The starting design is a 67-residue minibinder that lies along an exposed β-strand of a bacterial acylphosphatase, extending the enzyme's sheet with a strand of its own. Nothing has been assayed, so the structures and all effects on binding are a model's predictions.

Target sequence: MLLAPGTGETVGSPRTTAGGRGLSVVRRRVLVEGDVQGVFFRDECRKQAERAGVAGSARNRSDGRVEVVLEGDEGPVERLVEWCRQGSSRSEVTGVEVTEEEPEGLSGFDAR

Starting binder sequence: QHLRKVVYYDILNENGKVVTKGYLIRDKTLDEVYAYAVRQLAENKAAGTLDADKEYSFEVEERWEPQ

Computed backbone of the complex, before any changes:
Amino acid sequence: MLLAPGTGETVGSPRTTAGGRGLSVVRRRVLVEGDVQGVFFRDECRKQAERAGVAGSARNRSDGRVEVVLEGDEGPVERLVEWCRQGSSRSEVTGVEVTEEEPEGLSGFDAR
Amino acid sequence: QHLRKVVYYDILNENGKVVTKGYLIRDKTLDEVYAYAVRQLAENKAAGTLDADKEYSFEVEERWEPQ
């Protein structure tokens, strides 16, 4: 319920053992396909990101997709990617693409 | 329980690491999803998200999953 299968992301929890405490900051670009515009997707995404302390943005593309950028700690970012697979309550997600990018030092979340 | 077809694609870098992972839930053939992934690679190179000077490979897999 919380996360899709494969979120057993224990992989994202290792640890700290390397003498540093934090996991590195990651950045993911997520393209969400389906009935995803005009259904409060971006606003719900912003709320989820703010609650999780994840920076980024969400914008509607002219091709009908929603483009979401997520930057922050790996665990919270992975959980938000899984949220994007579900989408807002009125949306119907029919495809998702996630690409890794280099972090840019973002703060805040901008629902464009 | 209803199952639906989901077709996954991965784009891998020269070291075999998955750098893009995606899926489509609608009825698509493996060939259609492969062509989609090729277009997505080109788009991601043009945007600078992936390196235009590198070669990438693809894996495409069909799964049936609960809705």

Along and beside the binder's second strand, Val19, Lys21, Tyr23 and Ile25 make backbone hydrogen bonds to target Glu100, Val98, Val96 and Thr94, respectively. Binder Tyr9, Thr20 and Gln40 gather around target Glu97, while the binder's helix reaches across to target Glu33, Arg61 and Arg65. All mutations are in the binder, and each round is compared with the best design so far.

## Round 1: Strands and a loop

Ile11 to Leu, Thr20 to Leu, Tyr23 to Pro and Thr49 to Lys together rank far lower than the start, with no reliable placement on the target. Proline is the natural suspect, since it lacks the amide hydrogen used in strand pairing and position 23 pairs with target Val96. The other mutations may contribute.

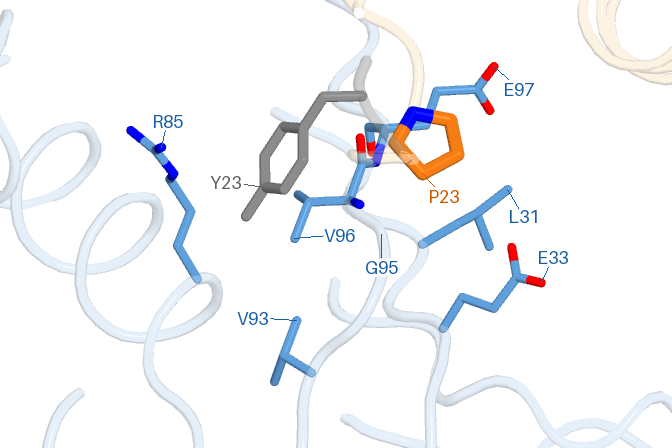
Tyr23 to Pro, overlaid on the earlier pose near target Arg85 and Val96, with the old side chain gray, the new one orange and target residues blue. Only one of the repeated predictions is pictured each time, with dashes for its possible hydrogen bonds; the description keeps to bonds found in a majority of the models.

## Round 2: Positions 9, 20, 23 and 43

With Tyr9 to Phe, Thr20 to Tyr, Tyr23 to Lys and Glu43 to Asp, predicted binding is much weaker. No convincing complex forms, so only the old contacts offer clues. Phe9 lacks the hydroxyl for bonding to target Glu97, and Lys23 would put a positive charge beside target Arg85.

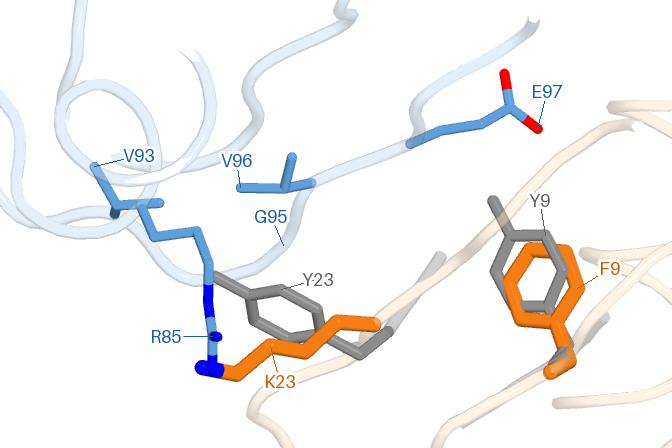
Tyr23 to Lys and Tyr9 to Phe, overlaid on the earlier pose near target Arg85 and Glu97.

## Round 3: Second strand and helix

The combination of Gly22 to Val, Leu24 to His, Tyr36 to Gln and Gln40 to Arg ranks far worse. On the helix, Arg40 gains a salt bridge to target Glu97 but sits near the like-charged target Arg65, and Gln36 loses the tyrosine's hydrogen bonds to target Glu33 and Arg65. Binder Tyr9 and Thr20 also lose their hydrogen bonds, and these losses may outweigh the new bridge.

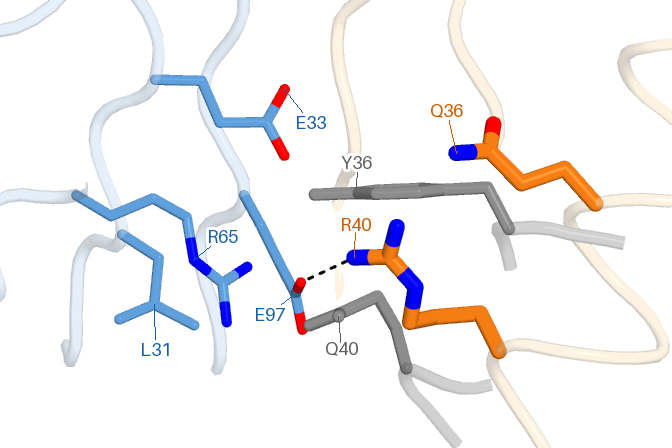
Gln40 to Arg and Tyr36 to Gln, with target Glu33, Arg65 and Glu97.

## Round 4: Loop position 17

Lys17 to Arg is predicted to be helpful and is carried forward. Both side chains form a salt bridge with target Glu100. Arginine's broad guanidinium group may meet the carboxylate more favorably, but the contacts alone do not explain the gain.

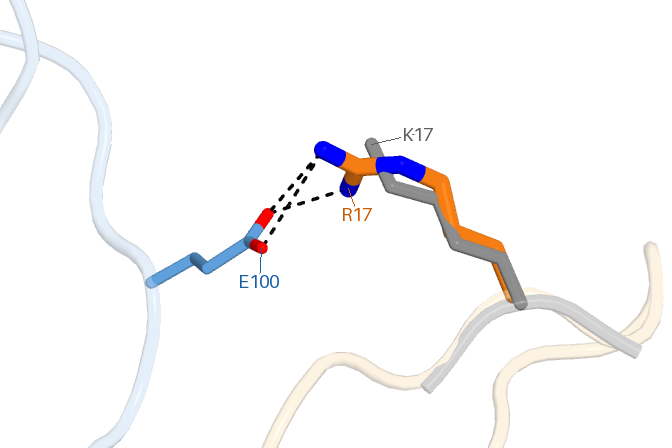
Lys17 to Arg beside target Glu100.

## Round 5: Positions 20 and 24

Thr20 to Val with Leu24 to Arg ranks far below the Arg17 design. Arg24 finds a salt bridge to target Glu33, which leucine only grazed. Val20 still rests against target Glu97 but cannot hydrogen-bond to target Thr99, and binder Gln40 and Thr49 lose hydrogen bonds too. The added bridge apparently does not compensate.

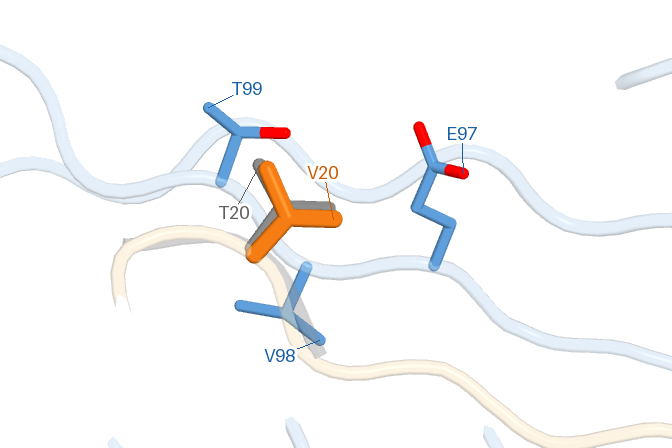
Thr20 to Val, with target Glu97, Val98 and Thr99.

## Round 6: Strand end and helix

Predicted binding is far weaker after Leu24 to Met, Ile25 to Met, Tyr36 to Phe and Gln40 to Ser. Position 25 loses its backbone bond to target Thr94, suggesting that the pairing frays at this end. Phe36 touches target Glu33 without hydrogen-bonding, Ser40 keeps a bond to target Glu97, and neither holds target Arg65 any longer.

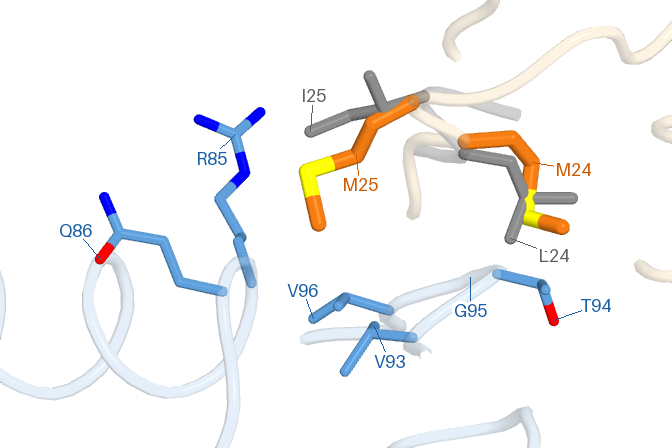
Ile25 to Met and Leu24 to Met near target Val93, Thr94 and Gly95, with the old binder superposed on the new pose.

## Round 7: Strand position 21

Lys21 to Tyr ranks lower. The backbone bond to target Val98 survives, and the ring adds packing against target Pro14 and Val98. The binder shifts, however, gaining contacts to target Arg85 while its Thr49 loses a hydrogen bond to target Glu101. This exchange does not clearly account for the decline.

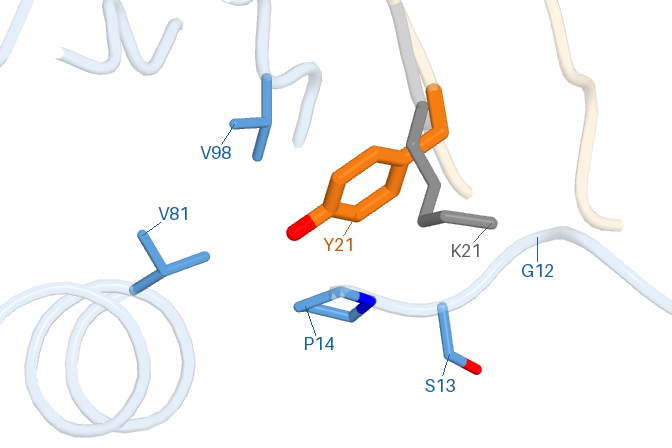
Lys21 to Tyr near target Pro14 and Val98, with the old binder superposed on the new pose.

## Round 8: Neighboring phenylalanines

Tyr23 to Phe plus Leu24 to Phe is predicted to be very harmful. Phe23 stays paired with target Val96 but gives up the hydrogen bond to target Arg85 and the packing against target Gly95. Phe24 lies against target Glu33 and Gly95, where leucine made little contact. Either the missing hydroxyl or the added bulk could be responsible.

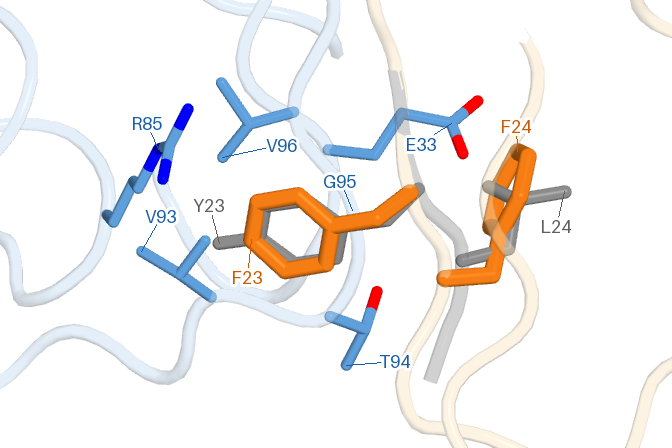
Tyr23 to Phe and Leu24 to Phe, with target Glu33, Arg85 and Gly95.

## Round 9: Positions 20 and 23

Changing Thr20 to Met and Tyr23 to Asp makes the design rank far worse, and its position on the target becomes uncertain. Aspartate might seem a good partner for target Arg85, but it is short and a poor strand former, so it probably cannot replace the ring's packing. Methionine also removes the hydroxyl that reached target Thr99.

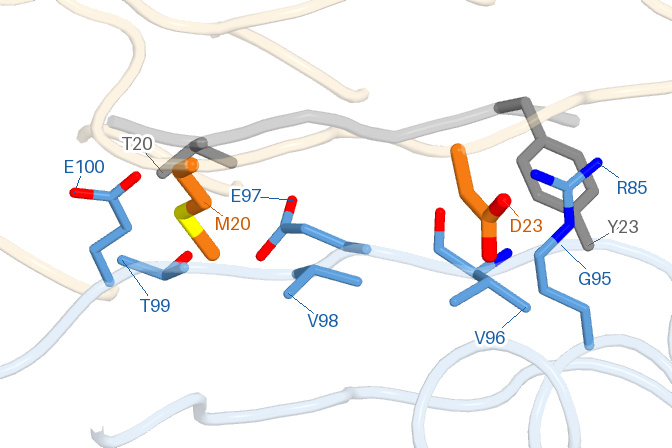
Tyr23 to Asp and Thr20 to Met, overlaid on the earlier pose near target Arg85, Glu97 and Thr99.

## Round 10: Positions 18 and 21

Val18 to Arg and Lys21 to Val give weaker predicted binding. From its loop, Arg18 brushes target Glu100 and the target's N-terminal region without settling on a partner. Val21 preserves the backbone bond to target Val98, but the binder moves and its Tyr23 comes away from target Gly95, which may be part of the cost.

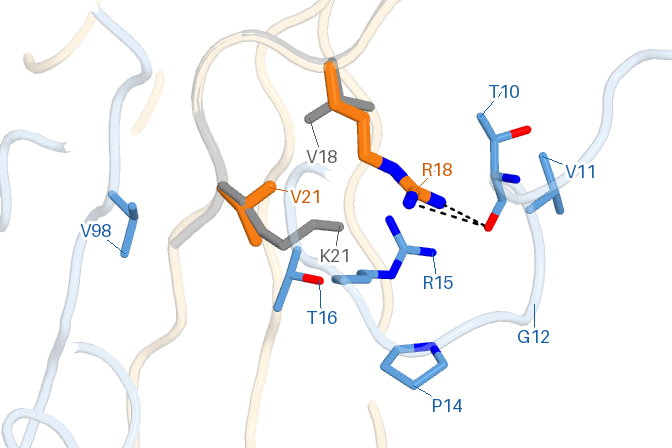
Lys21 to Val and Val18 to Arg near target Pro14, Arg15 and Val98, with the old binder superposed on the new pose.

## Round 11: Strand position 20

On its own, Thr20 to Val ranks far lower. Valine has nearly threonine's shape and still packs against target Glu97, but the hydrogen bond to target Thr99 disappears. Binder Tyr9 and Tyr23 lose some packing, and binder Gln40 releases target Arg65. New contacts to target Arg85 do not rescue it, so in this setting the hydroxyl seems to help seat the wider interface.

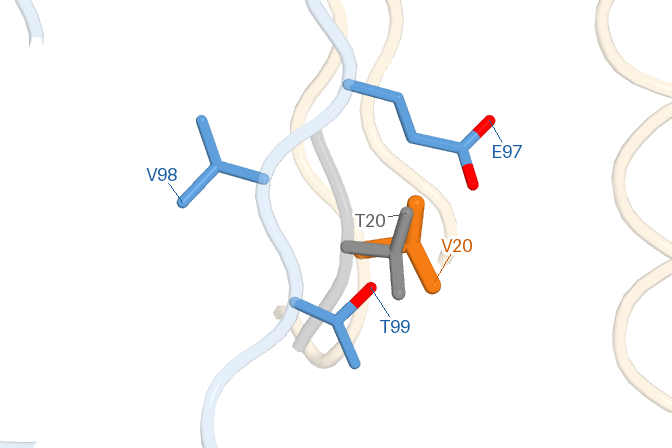
Thr20 to Val opposite target Glu97 and Thr99.

## Round 12: Positions 9, 17, 24 and 25

Together, Tyr9 to Phe, Arg17 to Glu, Leu24 to Tyr and Ile25 to Leu are predicted to be very harmful. There is no dependable pose to inspect. Glu17 would face target Glu100 with a like charge, and Phe9 would forfeit the hydrogen bond to target Glu97, though neither effect is isolated.

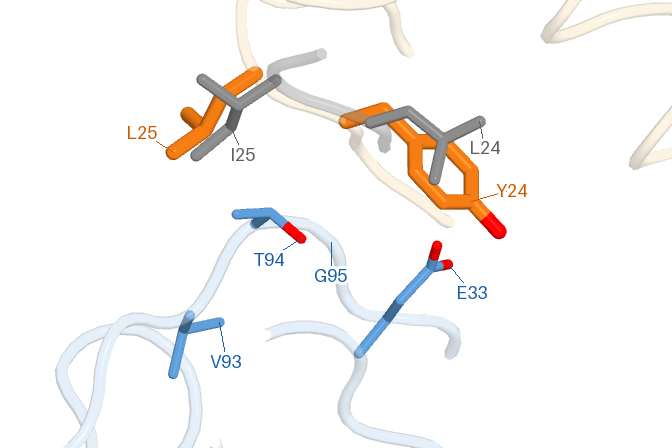
Leu24 to Tyr and Ile25 to Leu, with target Glu33, Thr94 and Gly95.

## Round 13: Positions 20, 21, 23 and 40

With Thr20 to Val, Lys21 to Tyr, Tyr23 to Leu and Gln40 to Arg, predicted binding is stronger, and all four join Arg17 in the best design so far. In a shifted pose, Val20 packs against both Glu97 and Thr99 of the target. Tyr21 and Leu23 maintain the strand pairing, and Leu23 still leans on target Arg85, though without a hydrogen bond to it. Arg40 trades glutamine's hydrogen bonds for a salt bridge to target Glu97, and binder Glu65 bridges to target Arg85. Meanwhile, binder Val19 unpairs from target Glu100, and binder Glu43 leaves target Arg61 and the like-charged Asp63.

Val20 and Tyr21 each rank lower alone, so their effects evidently depend on their neighbors. Perhaps Leu23 and Arg40 allow a seating that suits them, but no single mutation can take the credit.

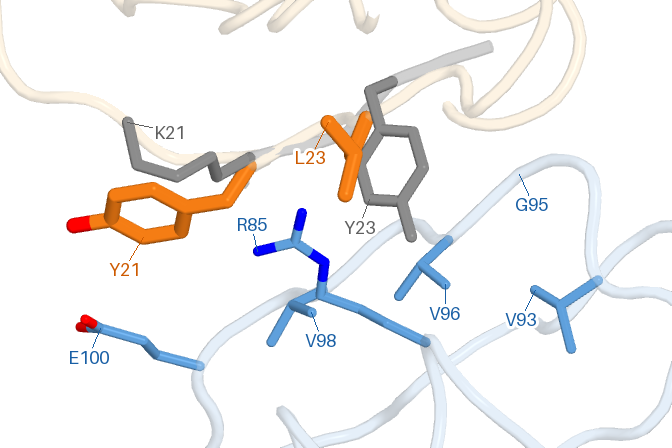
Tyr23 to Leu and Lys21 to Tyr, with target Arg85, Val96 and Val98.

## Round 14: Helix position 34

Tyr34 to Arg is predicted to be harmless, ranking about level, and is not kept. Neither side chain makes lasting contact with the target, which probably explains why such a large chemical change matters so little.

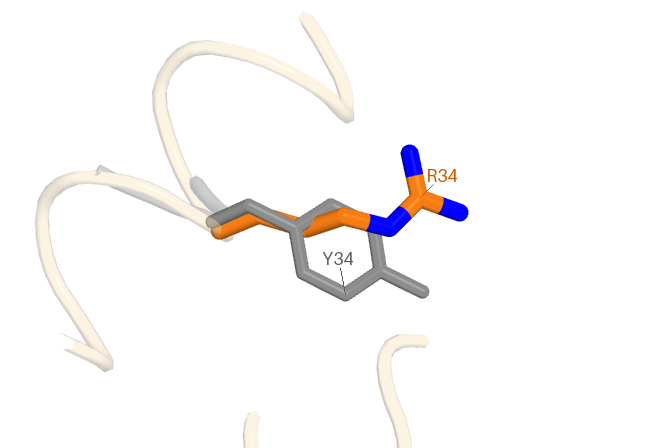
Tyr34 to Arg, with the old binder superposed on the new pose and no target residue near enough to draw.

## Round 15: Loop position 15

Asn15 to Ala leaves the ranking essentially unchanged, so Asn15 stays. This position engages the target neither before nor after. The pose moves and binder Tyr21 picks up a hydrogen bond to target Glu100, without evident benefit.

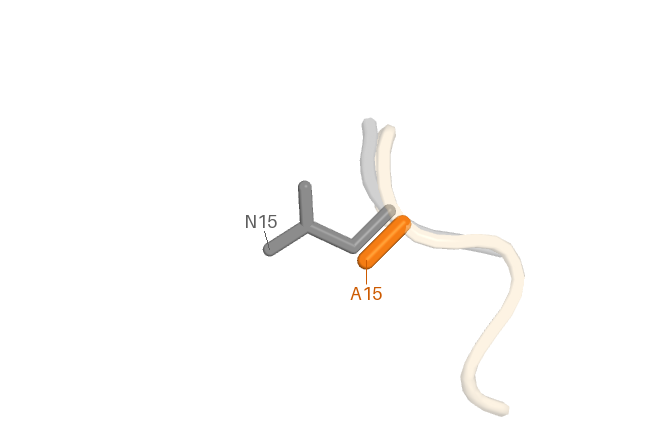
Asn15 to Ala, with no target residue close enough to show.

## Round 16: Loop positions 25 and 26

Ile25 to Tyr with Arg26 to Gly ranks higher, and both are carried forward. Tyr25 retains the backbone bond and packing at target Thr94 and adds a hydrogen bond to target Arg85, as does binder Tyr8. Binder Tyr21 and Leu23 gain packing against target Val98 and Val96, respectively. These gains appear to outweigh the loss of Arg26's contact with target Thr94 and Arg17's bridge to target Glu100. Glycine may help the loop adjust, but its share cannot be separated from tyrosine's.

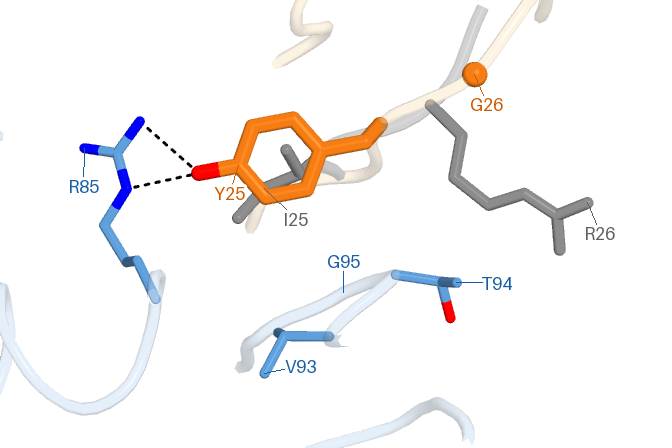
Ile25 to Tyr and Arg26 to Gly near target Arg85 and Thr94, with the old binder superposed on the new pose.

## Round 17: Positions 9 and 36

Predicted binding weakens with Tyr9 to Ala and Tyr36 to Asn. The tyrosines hydrogen-bond to target Glu97 and Glu33, respectively, whereas neither replacement holds any contact, and the pose shifts. The shorter side chains presumably cannot span the gap to those carboxylates.

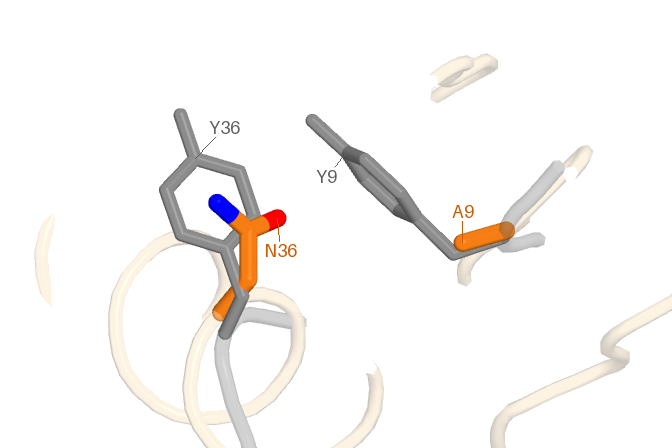
Tyr9 to Ala and Tyr36 to Asn, with the old binder superposed on the new pose and no target residue within drawing range.

## Round 18: Positions 4, 21, 23 and 40

A variant carrying Arg4 to Tyr, Tyr21 to Glu, Leu23 to Arg and Arg40 to Pro ranks far worse. Position 4 stays out of the interface. Glu21 forms a salt bridge with target Arg85, but Arg23 brings a like charge beside that residue, and binder Tyr8 and Tyr25 lose their bonds to it. Pro40 gives up the bridge to target Glu97 and probably strains the helix.

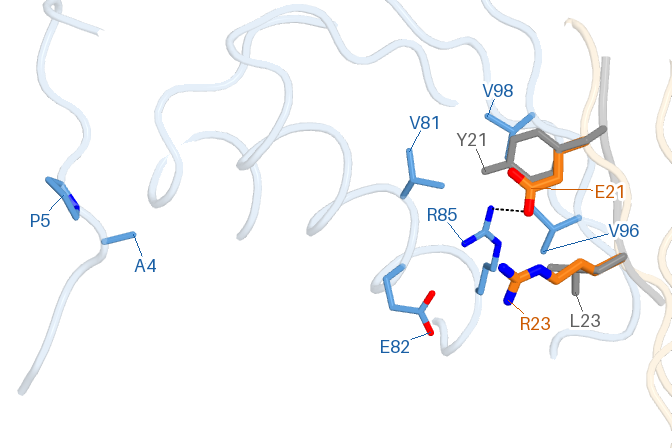
Tyr21 to Glu and Leu23 to Arg, with target Arg85, Val96 and Val98.

## The resulting design

The best design overall comes from round 16 and ranks far higher than the start. It carries Lys17 to Arg, Thr20 to Val, Lys21 to Tyr, Tyr23 to Leu, Ile25 to Tyr, Arg26 to Gly and Gln40 to Arg.

Final binder sequence: QHLRKVVYYDILNENGRVVVYGLLYGDKTLDEVYAYAVRRLAENKAAGTLDADKEYSFEVEERWEPQ

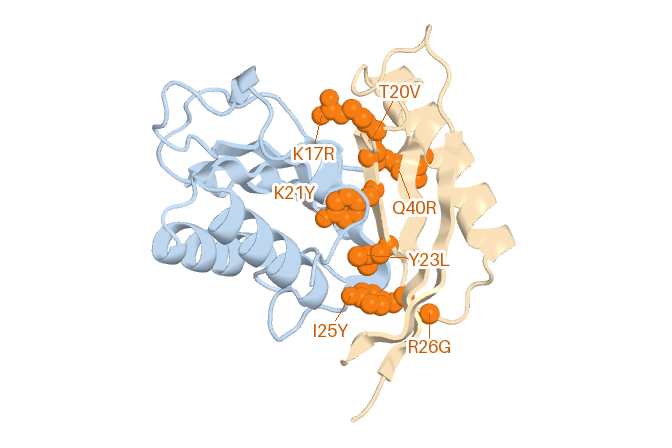
The whole final complex, with the target pale blue, the binder pale orange and side chains that differ from the start as orange spheres.

The predictions favor a binder whose positions 21, 23 and 25 pair through the backbone with target Val98, Val96 and Thr94, using uncharged side chains that also pack against them. Around this core, they favor partners for the target's charges. Target Arg85 takes packing from binder Leu23, hydrogen bonds from Tyr8 and Tyr25, and a salt bridge from Glu65. Target Glu97 is surrounded by binder Tyr9, Val20, Arg40 and Asn44. From the helix, a long hydrogen-bond donor at 36 meets target Glu33, and an acid at 43 meets target Arg65.

The predictions disfavor combinations that put proline or a charge at binder position 23, put proline at 40, or remove the tyrosines at 9 and 36. Positions 15 and 34 tolerate the substitutions tried. Val20 and Tyr21 are favored only in the company of Leu23 and Arg40, so those four are best treated as a set.